# Minibinder substitutions against an actinomycete ferredoxin

The target was a ferredoxin from Actinomycetes.

Target sequence: MKITVDRTLCVGSGMCALTAPTVFDQDEVDGTVRLLDPSPGEAHHAAAREAEESCPAAAIRISNGNP

Starting binder sequence: SMRRDFRRAAERMDGPTRRRAREFVDLAESLMASPSFTREKGRLIATFMLAFTGFVEKGLAHHARLSLRNGVETLRALQ

Predicted complex (target, then binder):
Amino acid sequence: MKITVDRTLCVGSGMCALTAPTVFDQDEVDGTVRLLDPSPGEAHHAAAREAEESCPAAAIRISNGNP
Amino acid sequence: SMRRDFRRAAERMDGPTRRRAREFVDLAESLMASPSFTREKGRLIATFMLAFTGFVEKGLAHHARLSLRNGVETLRALQ
């Protein structure tokens, strides 16, 4: 699983950091998404996908060789 | 309900945060009453409410304040 974020699209809700805290963080100054782990282990794939699906600004993109 | 949980979470925060939470609700109600209201705007409102509430419940006050600040700014921009 390979993850990228676009901070320019992020509205700064912090929902992704709440949903997948090992993968995403909320920037402590502006509240926008920070990517902690661009290639998380399988144990974190479900949470990362949930964060992507729930992002209202589509700021998260997930690609796997086998999505 | 999401709105009740949001209000209860805000009551656990300081005075300035509680006032900002009230502003968020007022902005959300104004947007929902507008003929230009869209499902996308509704998703934004719900996301900010859930994120704020979740951070408060986890005791992550700084994250909660950032979520609420950005929520108010986002909804103001959509007016």

All structures and binding effects described here were predicted by computation, not measured in a laboratory.

## Phe44, Lys51 and Ser66

Phenylalanine in place of the binder's Leu44, lysine in place of Ala51 and serine in place of Leu66 were predicted to diminish binding greatly. No reliable complex emerged, and the starting design was kept. Ala51, on binder helix 3, had rested against target Ser13 and Met15, where a long, charged side chain may not fit. The leucines' packing on target Val11, Pro56, Gln26, Glu28 and Gly31 was also at stake.

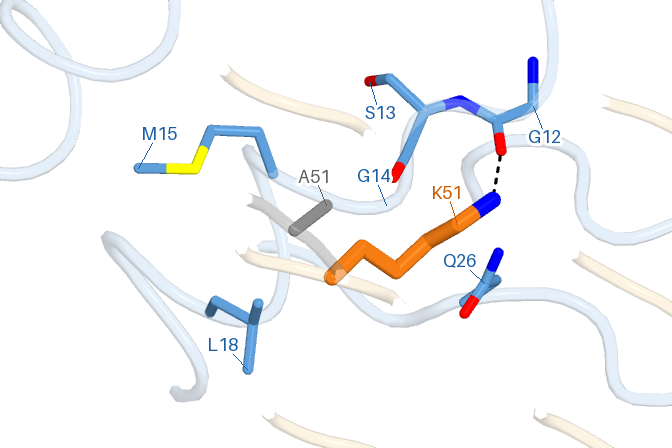
Lysine in place of Ala51 near target Ser13 and Met15, with the old side chain gray, the new one orange and target residues blue. In every panel, a dashed line is a polar contact in that particular model; the discussion ignores those that don't recur across predictions.

## Gln48, Arg51 and Ile63

With glutamine in place of Phe48, arginine in place of Ala51 and isoleucine in place of His63, predicted affinity fell steeply. The binder's placement was again uncertain. Phe48 had covered target Val11 and Ser13, and His63 had touched target Gln26. Lost aromatic packing and crowding at position 51 were both plausible causes.

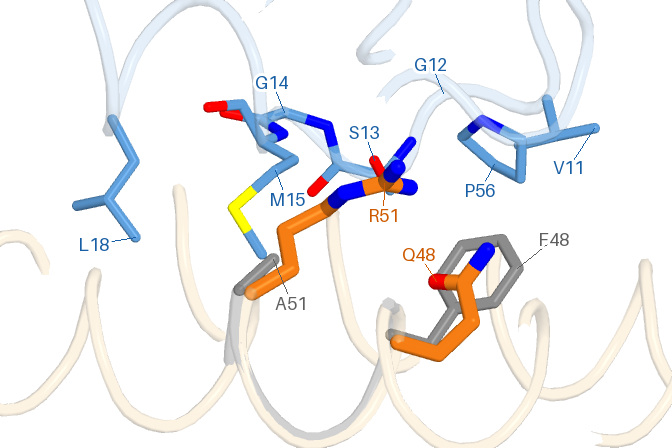
Arginine in place of Ala51 and glutamine in place of Phe48, superimposed on the earlier design's pose, near target Val11, Ser13 and Met15.

## Lys43 and Asn63

Lysine in place of Arg43 and asparagine in place of His63 were predicted to boost binding, giving a new best design so far. Arg43 had hydrogen-bonded to the backbone of target Glu53 and Cys55. Lysine kept the Glu53 bond and lay against target Ser54 and Pro56. On binder helix 4, Asn63 turned simple contact with target Gln26 into a hydrogen bond, a natural pairing between amides. Either substitution could have supplied the gain.

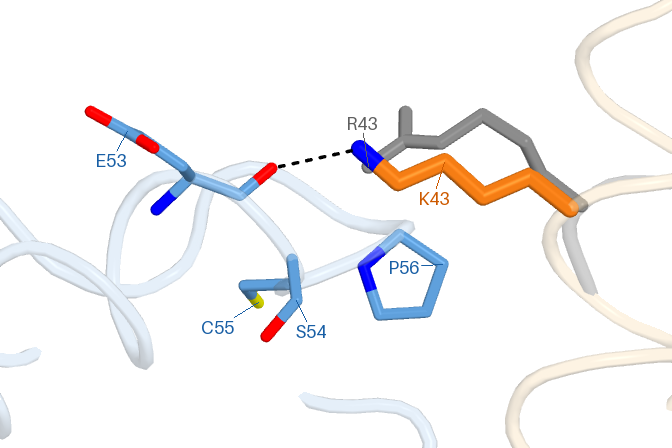
Lysine in place of Arg43 beside target Glu53, Ser54, Cys55 and Pro56.

## Ile44, Asp67 and Val74

A variant with isoleucine in place of Leu44, aspartate in place of Ser67 and valine in place of Thr74 was far inferior by the score. Ile44 retained target Pro56 but lost Val11. Asp67 touched target Ser13 without serine's hydrogen bond to its backbone, perhaps because a carboxylate cannot donate one. Position 74 only grazed target Val11 with either residue.

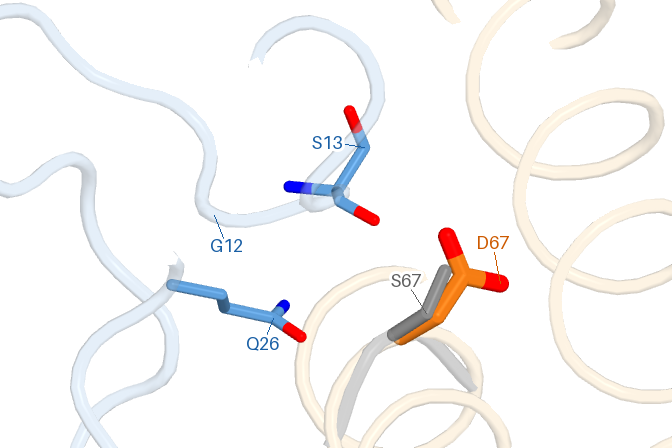
Aspartate in place of Ser67 near target Gly12, Ser13 and Gln26.

## Ser43, Val50 and Thr66

Predicted affinity fell with serine in place of Lys43, valine in place of Leu50 and threonine in place of Leu66. Serine seemed too short to reach target Glu53 and Ser54, and scarcely met Pro56. Thr66 kept target Gln26 but gave up Glu28 and Gly31. Firmer contact between Val50 and target Met15 apparently did not compensate.

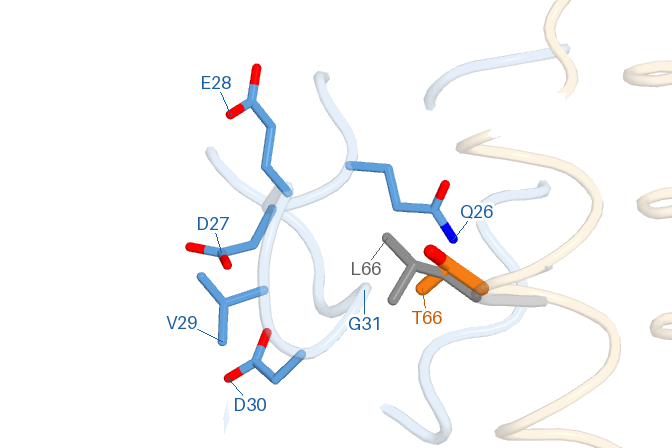
Threonine in place of Leu66 beside target Gln26, Glu28 and Gly31.

## Pro44, Gly51 and Asn69

Proline in place of Leu44, glycine in place of Ala51 and asparagine in place of Arg69 were predicted to be highly damaging. Pro44 left target Val11 and Pro56, Gly51 only brushed Ser13, Met15 and Leu18, and Asn69 lost arginine's bond to the Val29 backbone. Binder Lys43 also released target Glu53 and Ser54, although Leu50 gained contact with Met15. Proline and glycine both tend to destabilize helices and may have loosened helix 3.

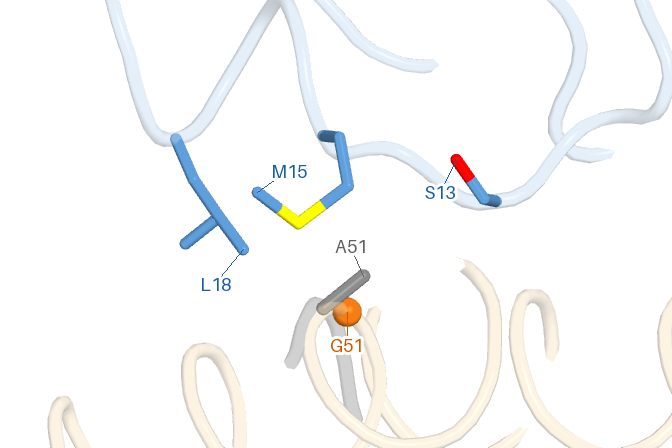
Glycine in place of Ala51 facing target Ser13, Met15 and Leu18.

## Asn43 and His70

Asparagine in place of Lys43, together with histidine in place of Asn70, sharply lowered predicted affinity. Asn43 made no lasting contact with the target. His70 still touched target Gly12 and bonded to the Asp30 backbone, but lacked the hydrogen bond to Gly12. Asparagine's compact amide seemed better suited to bridging these two target loops.

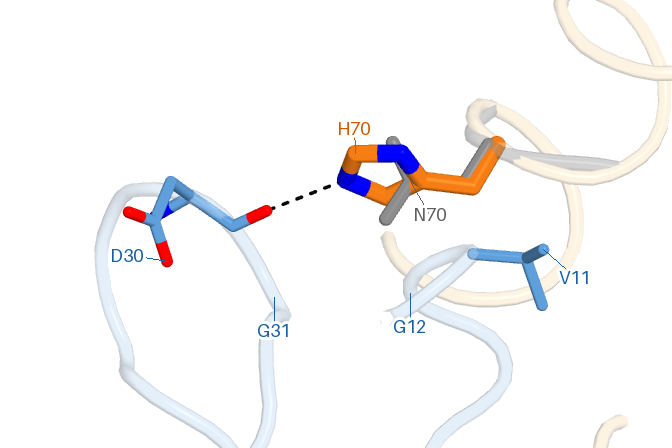
Histidine in place of Asn70 near target Val11, Gly12 and Asp30.

## Tyr44, Phe58 and Ile66

Tyrosine in place of Leu44, phenylalanine in place of Lys58 and isoleucine in place of Leu66 were predicted to be advantageous, and this variant became the best design so far. Tyr44 preserved the packing on target Val11 and Pro56 and added a hydrogen bond to the Pro56 backbone. Phe58 met target Leu18, as lysine had, while Ile66 kept only Glu28. Tyrosine's combination of ring and hydroxyl offered the likeliest explanation, though it was not tested alone.

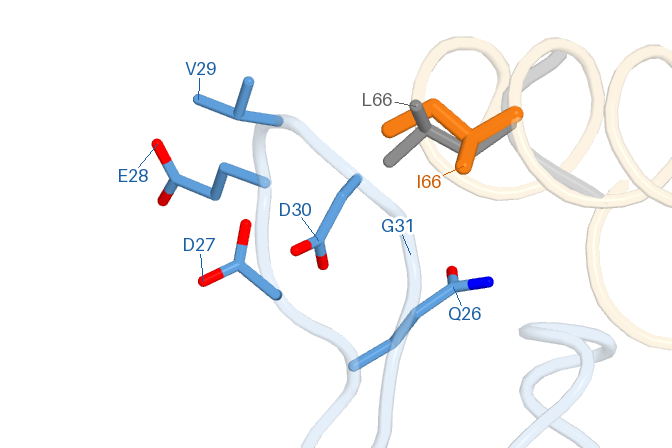
Isoleucine in place of Leu66 beside target Gln26, Glu28 and Gly31.

## Met48, Phe51 and Ala69

Methionine in place of Phe48, phenylalanine in place of Ala51 and alanine in place of Arg69 were predicted to weaken binding severely. No dependable binding arrangement was found. Phe51 was uncharged, so bulk alone might be a problem beside target Ser13 and Met15. However, the variant also removed the ring covering target Val11 and the arginine that had bonded to Val29.

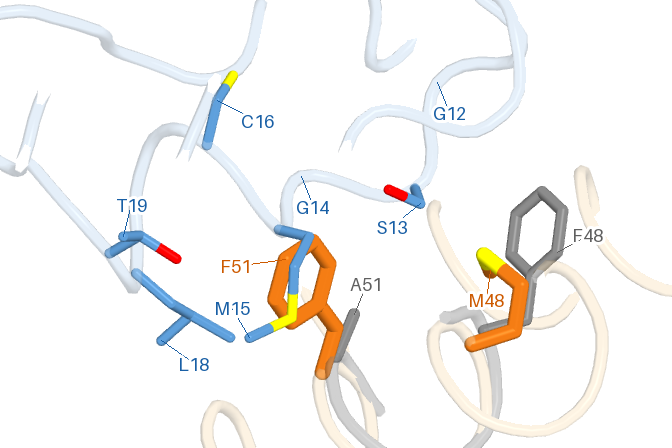
Phenylalanine in place of Ala51 and methionine in place of Phe48, overlaid on the earlier design's pose, near target Ser13, Gly14 and Met15.

## Ser40, Leu49 and Lys58

Predicted affinity rose with serine in place of Glu40, leucine in place of Met49 and lysine in place of Phe58, and all three were carried forward. Positions 40 and 49 had no stable target contact before or after. The restored Lys58 lay against target Leu18, so a ring appeared unnecessary there. Binder Thr74 gained packing on target Val11, but the contacts did little to explain the improvement.

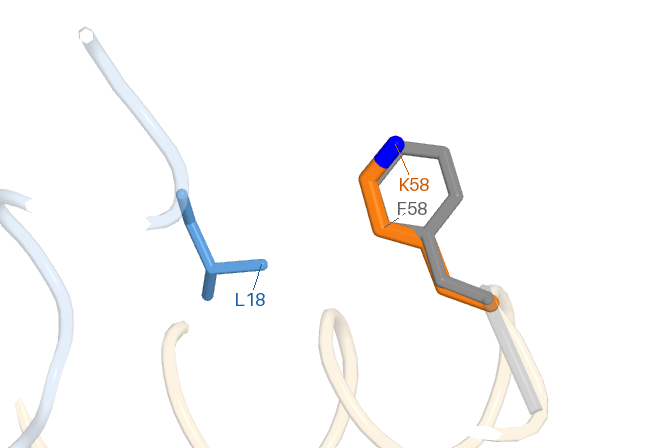
Lysine in place of Phe58 next to target Leu18.

## Leu43 and Asn44

Leucine in place of Lys43 and asparagine in place of Tyr44 made a variant far inferior by the score. Both new residues touched only target Pro56. Leucine had no side-chain donor for target Glu53, and asparagine reproduced neither tyrosine's backbone bond nor its coverage of Val11 and Ala57. Binder Thr74 also lost its packing on Val11.

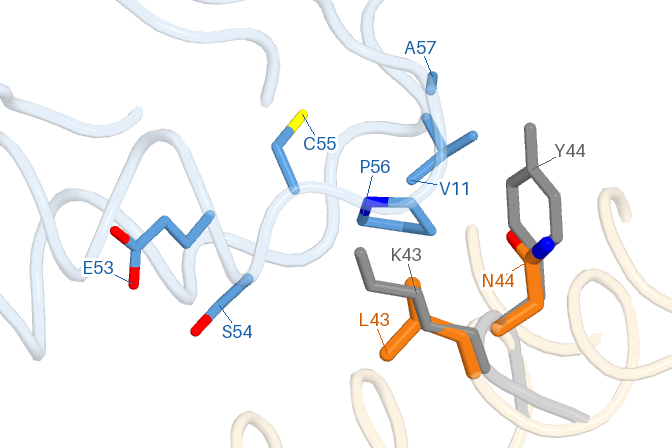
Leucine in place of Lys43 and asparagine in place of Tyr44 near target Val11, Glu53, Pro56 and Ala57.

## Leu44, His63 and Leu66

Leucine in place of Tyr44, histidine in place of Asn63 and leucine in place of Ile66 restored three starting residues, and predicted affinity dropped a long way. The hydrogen bonds to target Pro56 and Gln26 disappeared, as did packing on Ala57 and Thr74's contact with Val11. Leu66 regained target Gln26 and Gly31, and Leu50 met Met15. The result suggested that those hydrogen bonds mattered more than the recovered packing.

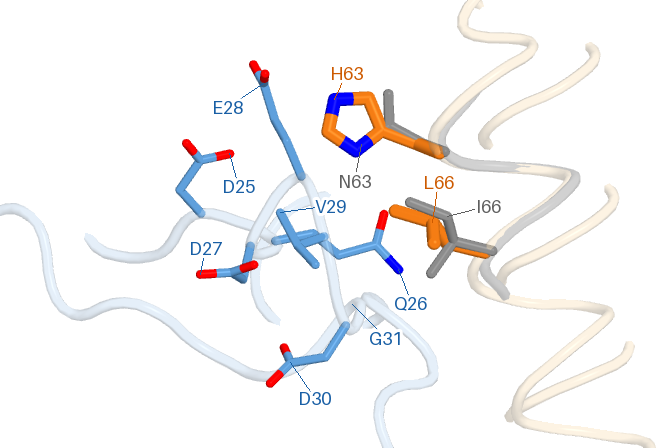
Leucine in place of Ile66 and histidine in place of Asn63 beside target Gln26, Glu28 and Gly31.

## Glu43, Met44 and His48

Glutamate in place of Lys43, methionine in place of Tyr44 and histidine in place of Phe48 were predicted to diminish binding markedly. Glu43 lost steady contact, possibly repelled near target Glu53. Met44 covered target Val11 and Pro56 but missed Ala57 and the backbone bond. His48 kept phenylalanine's partners, target Val11 and Ser13, although its more polar ring may have suited valine less well.

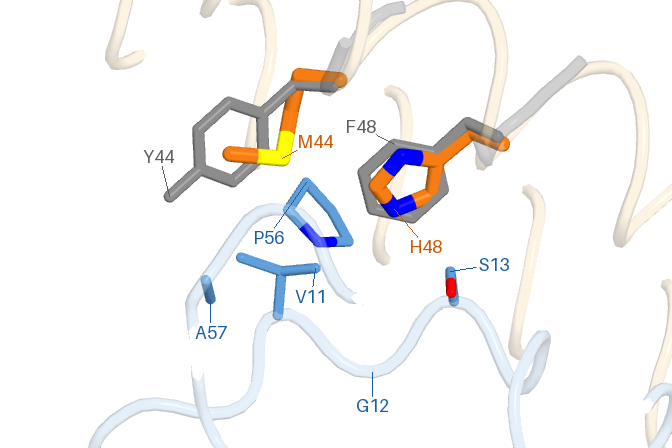
Methionine in place of Tyr44 and histidine in place of Phe48 near target Val11, Ser13, Pro56 and Ala57.

## Met51, Asp63 and Leu66

The combination of methionine in place of Ala51, aspartate in place of Asn63 and leucine in place of Ile66 was predicted to be very damaging. As with every enlargement of position 51, the complex could not be modelled with confidence, suggesting too little room even for a flexible side chain. Asp63 also brought negative charge toward the acidic target segment around Gln26.

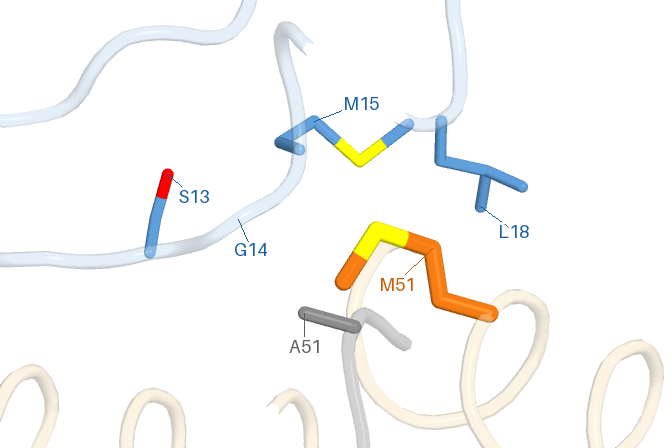
Methionine in place of Ala51 near target Ser13, Gly14, Met15 and Leu18.

## Val43, Tyr55 and His70

With valine in place of Lys43, tyrosine in place of Phe55 and histidine in place of Asn70, predicted affinity fell substantially. Tyr55 kept its packing on target Gly14, Leu18 and Gln26 and added a bond to the Gly14 backbone. His70 bonded to the backbone of target Val11 instead of Gly12, retaining Asp30. However, Val43 held only target Pro56, Arg69 lost Val29, Tyr44 lost Ala57 and Thr74 lost Val11. These losses may have masked any benefit from tyrosine.

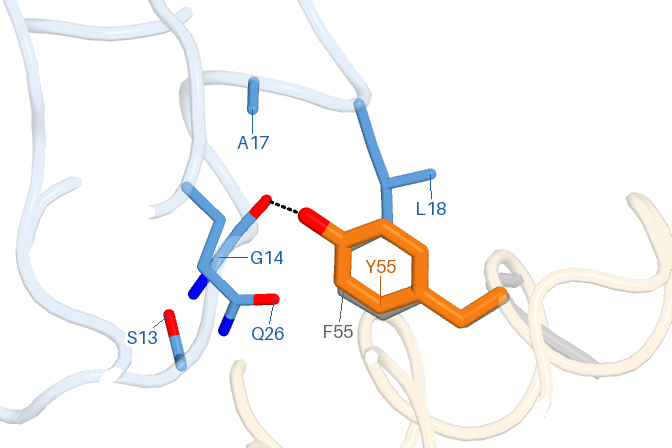
Tyrosine in place of Phe55 near target Gly14, Leu18 and Gln26.

## Trp43 and Trp44

Tryptophan in place of both Lys43 and Tyr44 was greatly inferior by the score. The rings packed broadly, Trp43 against target Ser54, Cys55 and Pro56, and Trp44 against Val11, Pro56 and Ala57. Neither retained its predecessor's backbone hydrogen bond, and large nonpolar surfaces appeared a poor replacement.

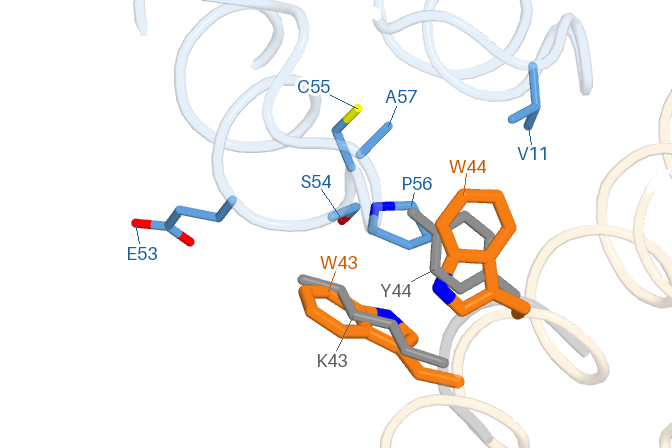
Tryptophan in place of Lys43 and Tyr44 near target Val11, Glu53, Ser54, Cys55, Pro56 and Ala57.

## The final design and what the target favors

The best design overall carried Ser40, Lys43, Tyr44, Leu49, Asn63 and Ile66. It was far superior to the start by the score, and its interface was predicted with confidence.

Final binder sequence: SMRRDFRRAAERMDGPTRRRAREFVDLAESLMASPSFTRSKGKYIATFLLAFTGFVEKGLAHNARISLRNGVETLRALQ

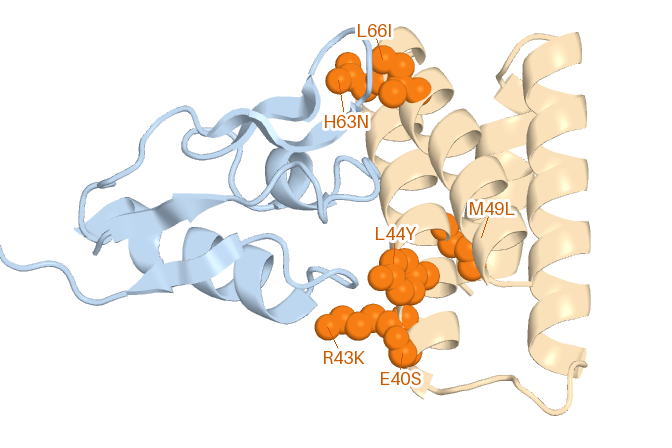
The final complex, with the target pale blue, the binder pale orange and side chains that differ from the start as orange spheres.

The predictions favored close packing combined with hydrogen bonds to the target's backbone. On binder helix 3, that meant a long, positive donor at 43 for target Glu53 and tyrosine at 44 to cover Val11 and bond to Pro56. Thr47, Phe48, Ala51, Phe55 and Lys58 supplied packing across target Val11, Ser13, Gly14, Met15 and Leu18, with the small Ala51 apparently allowing a close approach.

Helix 4 was mainly polar in the favored design. Asn63 bonded to target Gln26, while His62, Ser67, Arg69 and Asn70 bonded to the backbone of Glu28, Ser13, Val29, and Gly12 with Asp30, respectively. Ile66 and Thr74 added packing on target Glu28 and Val11.

The predictions disfavored larger residues or glycine at 51, short, nonpolar or acidic residues at 43, giving up tyrosine at 44, aspartate at 63 or 67, and histidine at 70. Because every variant combined substitutions, these individual preferences remained inferences.